# Antibody variants against ribosome-binding factor A

An arginine on a strand of bacterial ribosome-binding factor A marked this site, where it met the light chain of the starting antibody Fv. The neighbouring helices presented more arginines, a proline and an aspartate. All structures and binding effects described here were calculated, not measured.

Target sequence: MGRASEKRMARVSSLIQRTLSELISDELSDPRIGIFSITGVQMSPDLSYADISVAAVGGSESSAGCADVLNSASPLLRNRLRDATDLRIVPRLRFVADRGLDYSDEINKLLADLPEPGDDAGEEGPDD

Starting Fv: VH: QITLKESGPTLVKPTQTLTLTCTFSGFSSDRSYSVVSWIRQPPGKALEWLASIFGSDFKLYNPSLKSRLTVTKDTSKNQVVLTMTNMDPVDTATYYCARNYFGIFDYWGQGTLVTVSS VL: DIQMTQSPSSLSTSVGDRVTITCRASQDIYIDLAWYQQKPGKAPKLLIYDASTLYSGVASRFSGSGSGTDFTFTISSLQPEDVATYFCQQYYSPLATFGQGTKLEIK

Numbering runs sequentially along each chain, without an antibody scheme. Antibody residues are labelled heavy-chain or light-chain; all others, including that strand arginine, Arg92, are the target's.

1. Light-chain Y92N replaced a CDR-L3 tyrosine that lay against Leu76 and hydrogen-bonded to Asn79. The mutation was predicted to improve binding, and this mutant became the working design. The asparagine only grazed Pro75, Leu76 and Asn79, while light-chain Tyr30 reached Asn79 and light-chain Asp32 lost its salt bridge to Arg78. The contacts did not readily explain the gain.

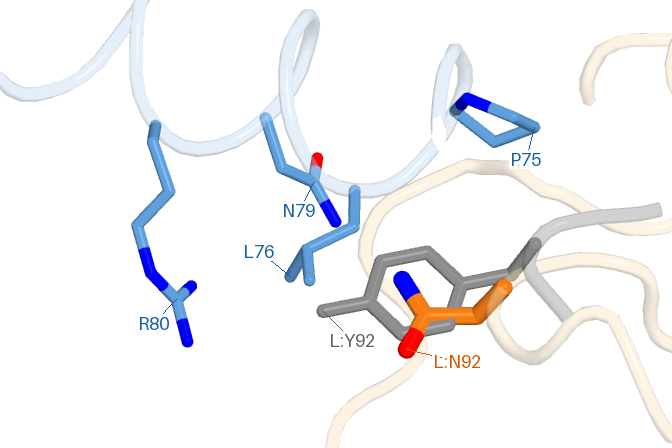
Light-chain Y92N near Pro75, Leu76 and Asn79, with the old side chain gray, the new one orange and target residues blue. Here and below, any dashes link polar atoms that lie close in one sampled model; the text counts only contacts that most of the models share.

2. Heavy-chain I104D put a charge at a CDR-H3 position with no persistent target contact. The calculation disfavored it. The aspartate formed a salt bridge with Arg92, but heavy-chain Phe102 left Asn71. In this setting, the ion pair may not have repaid the cost of taking a carboxylate out of water.

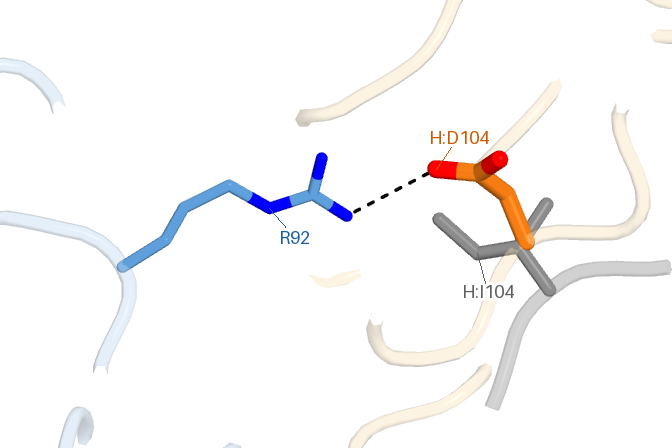
Heavy-chain I104D with Arg92.

3. Light-chain Y30Q exchanged the CDR-L1 ring resting on Asn79 and Arg82 for a flexible amide. This was expected to hurt. Glutamine hydrogen-bonded to Asn79 and Asp83 as the antibody shifted, but gave up Arg82, suggesting that polar bonds were a poor substitute for the broad tyrosine side chain.

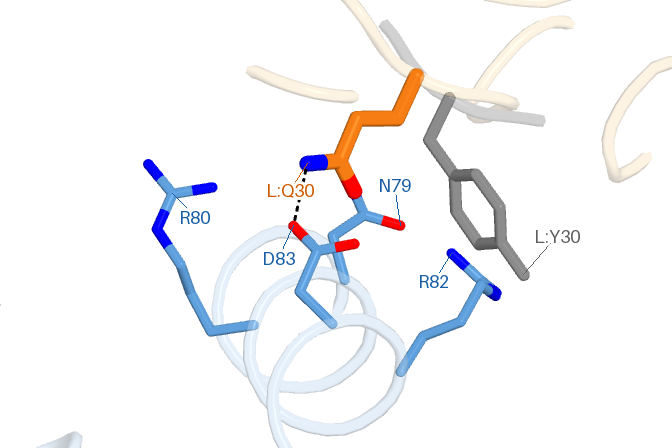
Light-chain Y30Q with Asn79, Arg82 and Asp83.

4. Heavy-chain N100V and I104D came together with light-chain D32N. Neither CDR-H3 residue had a lasting target contact, and the CDR-L1 aspartate hydrogen-bonded to Asn79. Binding was predicted to improve greatly, and all three mutations entered the working design. In a shifted pose, heavy-chain Asp104 paired with Arg92, light-chain Asn32 bonded to the Pro75 backbone, and heavy-chain Val100 stayed off the target. Heavy-chain Phe102 moved onto Ser74 and Pro75, and heavy-chain Tyr101 bonded to Arg94. Since I104D alone had been disfavored, the gain probably depended on one or both of its companions.

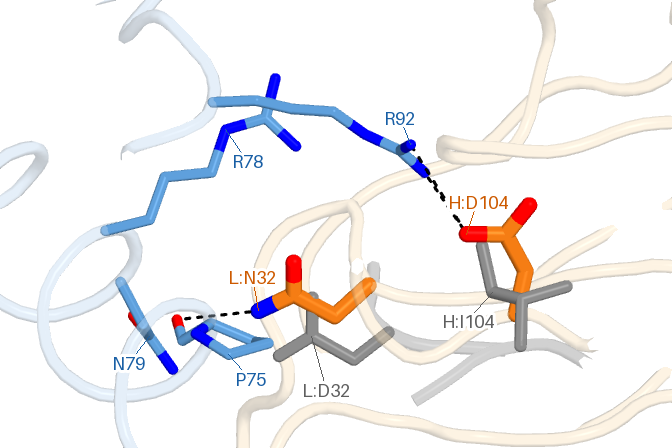
Light-chain D32N and heavy-chain I104D with Pro75, Asn79 and Arg92.

5. Heavy-chain F58Y, F102Y and D104I added hydroxyls to two rings and removed the aspartate paired with Arg92. The CDR-H2 ring had covered Arg32, Asp68 and Val69, and the CDR-H3 ring Ser74, Pro75, Arg78, Arg92 and Leu93. Predicted binding was about the same, so the working design stood. Heavy-chain Tyr58 bonded to Asp30, heavy-chain Tyr102 kept Ser74, Pro75 and Arg92 in an altered pose, and the isoleucine found no partner. The salt bridge was either dispensable or compensated for.

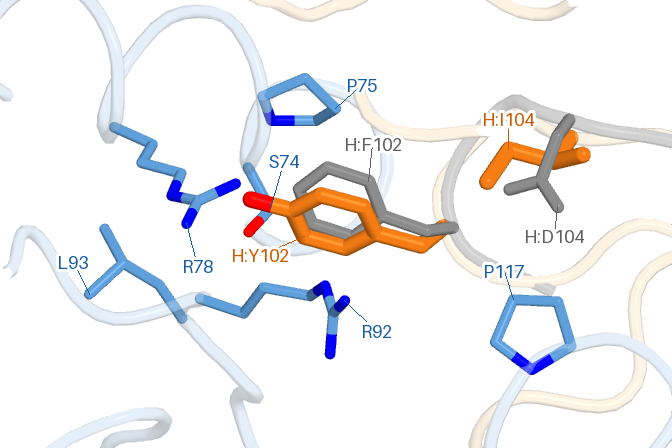
Heavy-chain F102Y and D104I with Ser74, Pro75 and Arg92, the old binder superposed on the new pose.

6. Heavy-chain F54R and L60N were combined with light-chain Y49E. In CDR-H2, the phenylalanine had rested on Asp68 and Ser72 and the leucine had brushed Arg32 and Ser72; the framework tyrosine had met Arg92. The set was predicted to impair binding severely. The antibody could not be placed reliably, so no new contacts could be read. Trading two contacting rings for charges was a plausible cause.

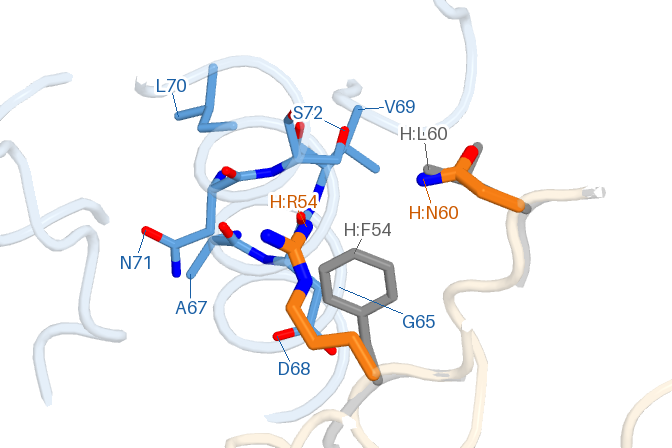
Heavy-chain F54R and L60N with Asp68 and Ser72, the mutant superposed on the earlier pose.

7. Heavy-chain F102Q removed the CDR-H3 ring lodged between helix residues Ser74, Pro75 and Arg78 and strand residues Arg92 and Leu93. It was strongly disfavored by the calculation. Glutamine lay along Arg92 and Arg94 and bonded to the Leu93 backbone, but abandoned the helix. With tyrosine tolerated in mutant 5, the position seemed to need a ring spanning helix and strand.

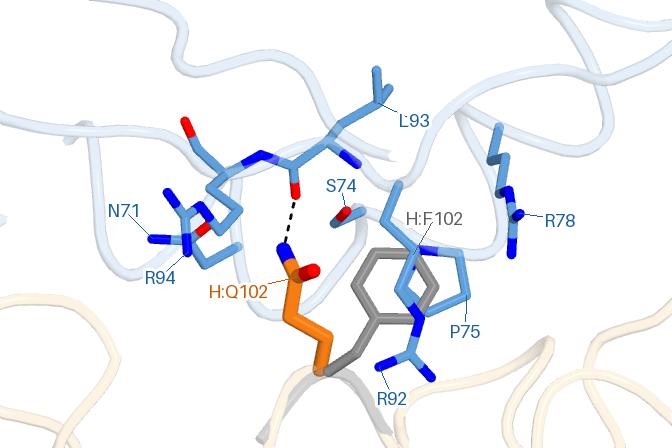
Heavy-chain F102Q with Ser74, Pro75, Arg92 and Leu93.

8. Heavy-chain F58I and F102E and light-chain Y30E replaced three aromatics: one over Arg32, Asp68 and Val69, one between Pro75 and Arg92, and one against Arg78, Asn79, Arg82 and Val90. Together they were expected to hurt badly. No trustworthy pose emerged. Despite the nearby arginines, negative charge apparently could not stand in for aromatic surface.

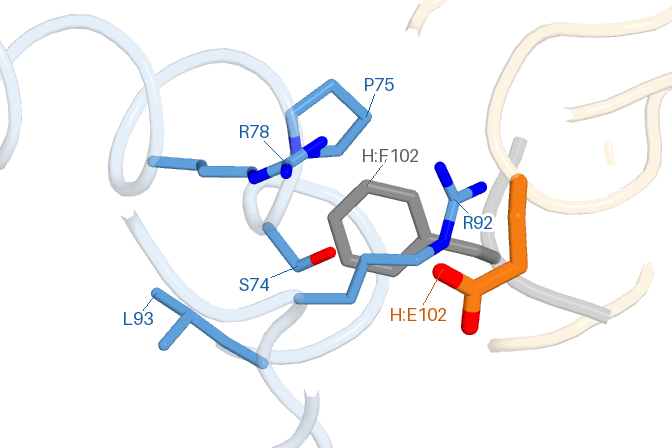
Heavy-chain F102E with Pro75, Arg78 and Arg92.

9. Heavy-chain Y101L accompanied light-chain Y30F and D50S. The CDR-H3 tyrosine had touched Tyr49 and bonded to Arg94, the CDR-L1 tyrosine had bonded to the Val90 backbone, and the CDR-L2 aspartate had bridged Arg78 and Arg92. These mutations were predicted to impair binding. Leucine merely skimmed Arg92, phenylalanine kept the ring contacts without the backbone bond, and serine offered only a hydrogen bond to Arg78. Any of these polar losses could have contributed.

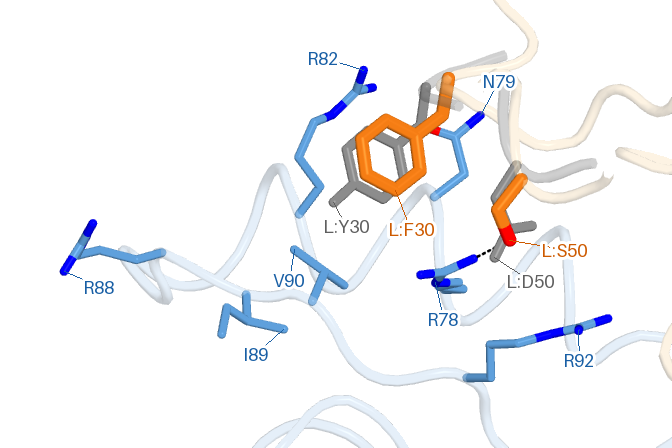
Light-chain Y30F and D50S with Arg78, Val90 and Arg92.

10. Heavy-chain S56A and F58Y, with light-chain N92D, altered a CDR-H2 serine bonded to Asp68, the ring over Arg32 and Val69, and the asparagine bonded to Leu76 and Asn79. The calculation showed no real preference, and none was kept. Alanine lost the side-chain bond to Asp68 but retained the backbone one, tyrosine reached Asp30, and aspartate preserved the asparagine's bonds. Reliance on main-chain bonds may have made these positions forgiving.

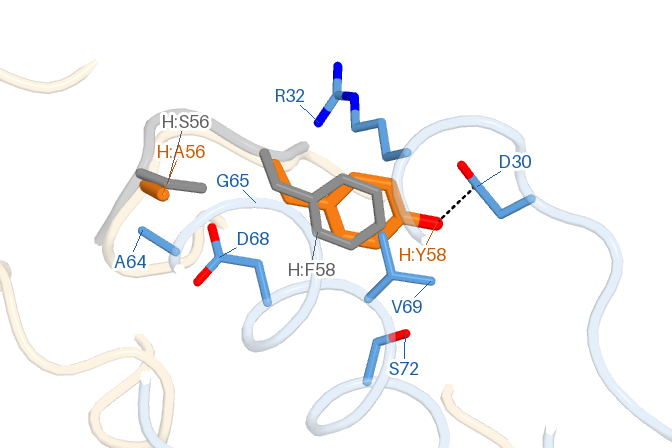
Heavy-chain F58Y and S56A with Asp30, Arg32, Ala64 and Asp68.

11. Heavy-chain F54Y, F58K and Y101E changed both CDR-H2 rings around Asp68 and the tyrosine contacting Tyr49 and Arg94. They were expected neither to help nor to hurt. The new tyrosine stayed on Asp68 and Ser72, lysine lay along Asp68 and Val69, and glutamate hydrogen-bonded to Tyr49. Lysine's methylenes perhaps replaced part of the ring's surface. The working design was unchanged.

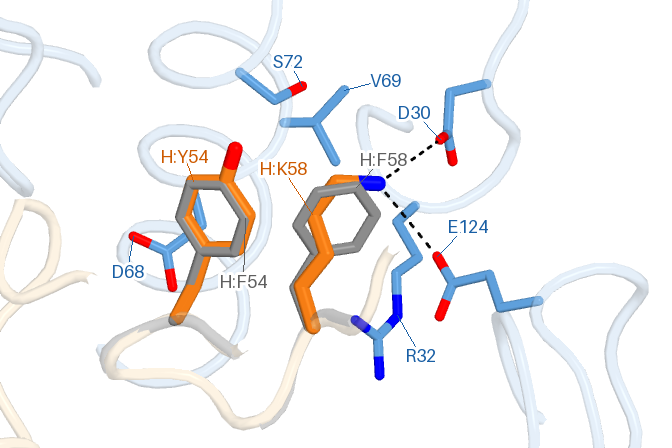
Heavy-chain F58K and F54Y with Asp68, Val69 and Ser72, the old binder superposed on the new pose.

12. Heavy-chain S56Q lengthened the serine that touched Ala64 and bonded to Asp68. Predicted binding hardly moved, and the serine stayed. Glutamine spread over Ala64, Gly65 and Asp68 with the backbone bond intact, again suggesting that the hydroxyl mattered little.

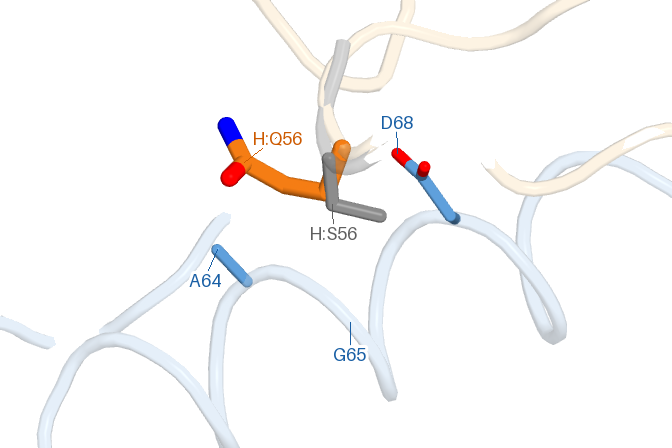
Heavy-chain S56Q with Ala64, Gly65 and Asp68.

13. Light-chain D28S, Y30T and Y91E replaced an aspartate paired with Arg82, the tyrosine reaching Val90, and a CDR-L3 tyrosine that touched Pro75 and bonded to Arg92. The calculation disfavored this mutant. Glutamate made a salt bridge to Arg92, but serine lost hold of the target and threonine reached only Asn79. Heavy-chain Phe102 also slid off Ser74 and Pro75. The new ion pair presumably fell short of covering those losses.

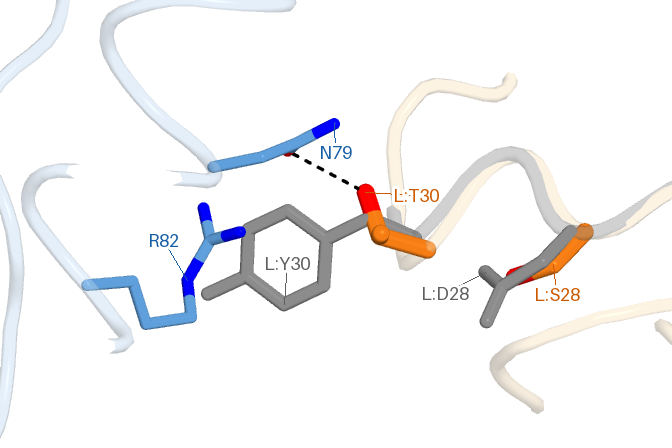
Light-chain Y30T and D28S with Asn79 and Arg82, the old binder superposed on the new pose.

14. Heavy-chain Y33N and light-chain D50Y and N92I changed the CDR-H1 ring on Val96, the aspartate between Arg78 and Arg92, and the asparagine bonded to Leu76 and Asn79. A large impairment of binding was predicted. The antibody shifted, with the new asparagine against Arg94. Tyrosine touched both arginines without balancing their charge, and isoleucine met Leu76 without hydrogen bonds. The lost salt bridges were a likely contributor, though not an isolated one.

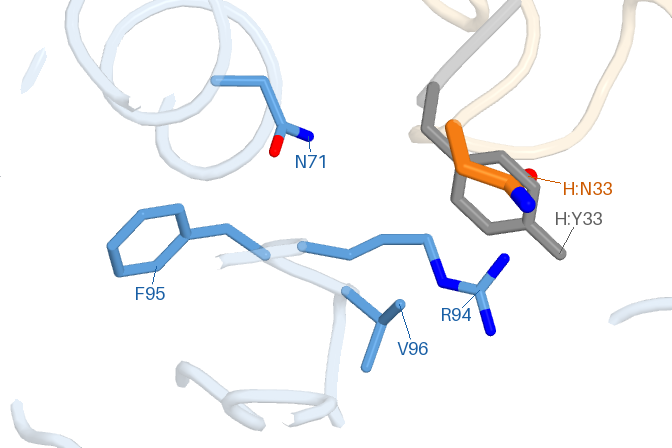
Heavy-chain Y33N with Arg94, Phe95 and Val96.

15. Heavy-chain F58K and D104Q and light-chain Y30F altered the ring over Arg32, the aspartate paired with Arg92 and the tyrosine bonded to Val90. The combination was expected to hurt. Lysine sat close to the like-charged Arg32, glutamine held Arg92 by a hydrogen bond alone, and phenylalanine lacked the Val90 bond. Because F58K and removal of that aspartate had each been tolerated in other company, suspicion fell on the missing hydroxyl, although repulsion may also have counted here.

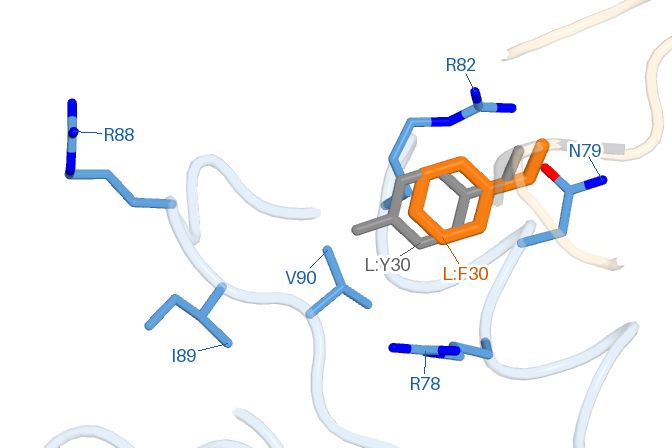
Light-chain Y30F with Arg78, Arg82 and Val90.

16. Heavy-chain F58M and L60I and light-chain D50E were conservative exchanges of the ring over Arg32, Asp68 and Val69, the leucine near Ser72, and the aspartate between Arg78 and Arg92. They were predicted to impair binding. Methionine kept the ring's partners and glutamate kept the salt bridges, while isoleucine made no lasting contact. The pose moved, however, and CDR-H3 lost its Ser74 contact and its bond to Arg94. The longer acid may have disturbed the fit.

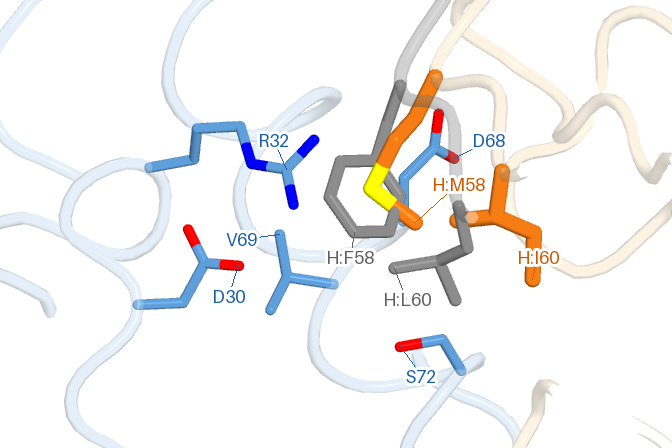
Heavy-chain F58M and L60I with Arg32, Asp68, Val69 and Ser72.

17. Heavy-chain F54H substituted a smaller, more polar ring for the one on Asp68 and Ser72. The calculation was essentially indifferent, and the mutation was not retained. Histidine touched the same residues, as tyrosine had, so a flat ring of several kinds seemed adequate.

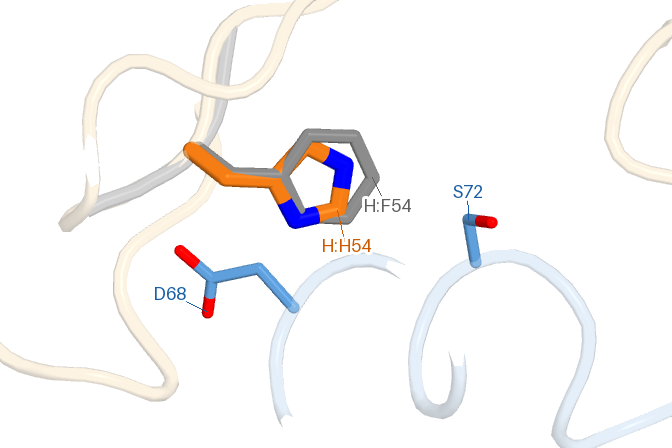
Heavy-chain F54H with Asp68 and Ser72.

The best design overall was mutant 4, carrying heavy-chain N100V and I104D and light-chain D32N and Y92N. It was predicted to bind far better than the start, and its interface was modelled with confidence.

Final Fv: VH: QITLKESGPTLVKPTQTLTLTCTFSGFSSDRSYSVVSWIRQPPGKALEWLASIFGSDFKLYNPSLKSRLTVTKDTSKNQVVLTMTNMDPVDTATYYCARVYFGDFDYWGQGTLVTVSS VL: DIQMTQSPSSLSTSVGDRVTITCRASQDIYINLAWYQQKPGKAPKLLIYDASTLYSGVASRFSGSGSGTDFTFTISSLQPEDVATYFCQQYNSPLATFGQGTKLEIK

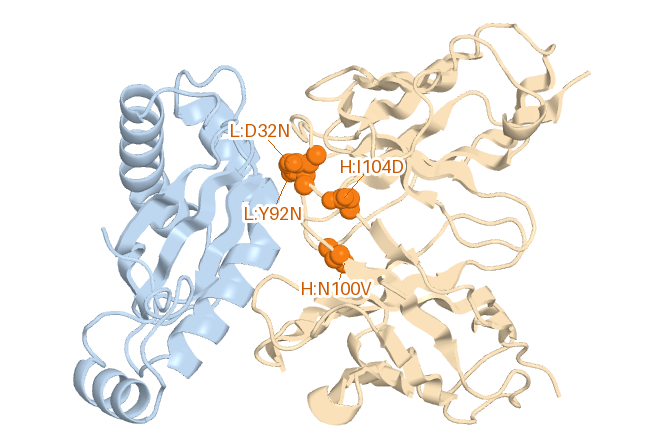
The final complex, with the target pale blue, the antibody pale orange and side chains differing from the start as orange spheres.

The predictions favored aromatic surface against this arginine-rich site, most clearly a ring at heavy-chain 102 between Pro75 and Arg92, and tyrosine at light-chain 30, lying on Arg78 and Arg82 and bonding to the Val90 backbone. They also favored aspartate at light-chain 50 between Arg78 and Arg92, though its replacements were only examined in combinations. Asparagine was preferred to tyrosine at light-chain 92, while light-chain Asn32 and heavy-chain Val100 and Asp104 were favored as a group.

Around Asp68, the predictions allowed more freedom: several rings at heavy-chain 54, phenylalanine or tyrosine at heavy-chain 58, and short or long side chains at heavy-chain 56 with the backbone bond preserved. They argued against replacing the central aromatics with amides or acids, and against assuming that another salt bridge to an arginine would help by itself.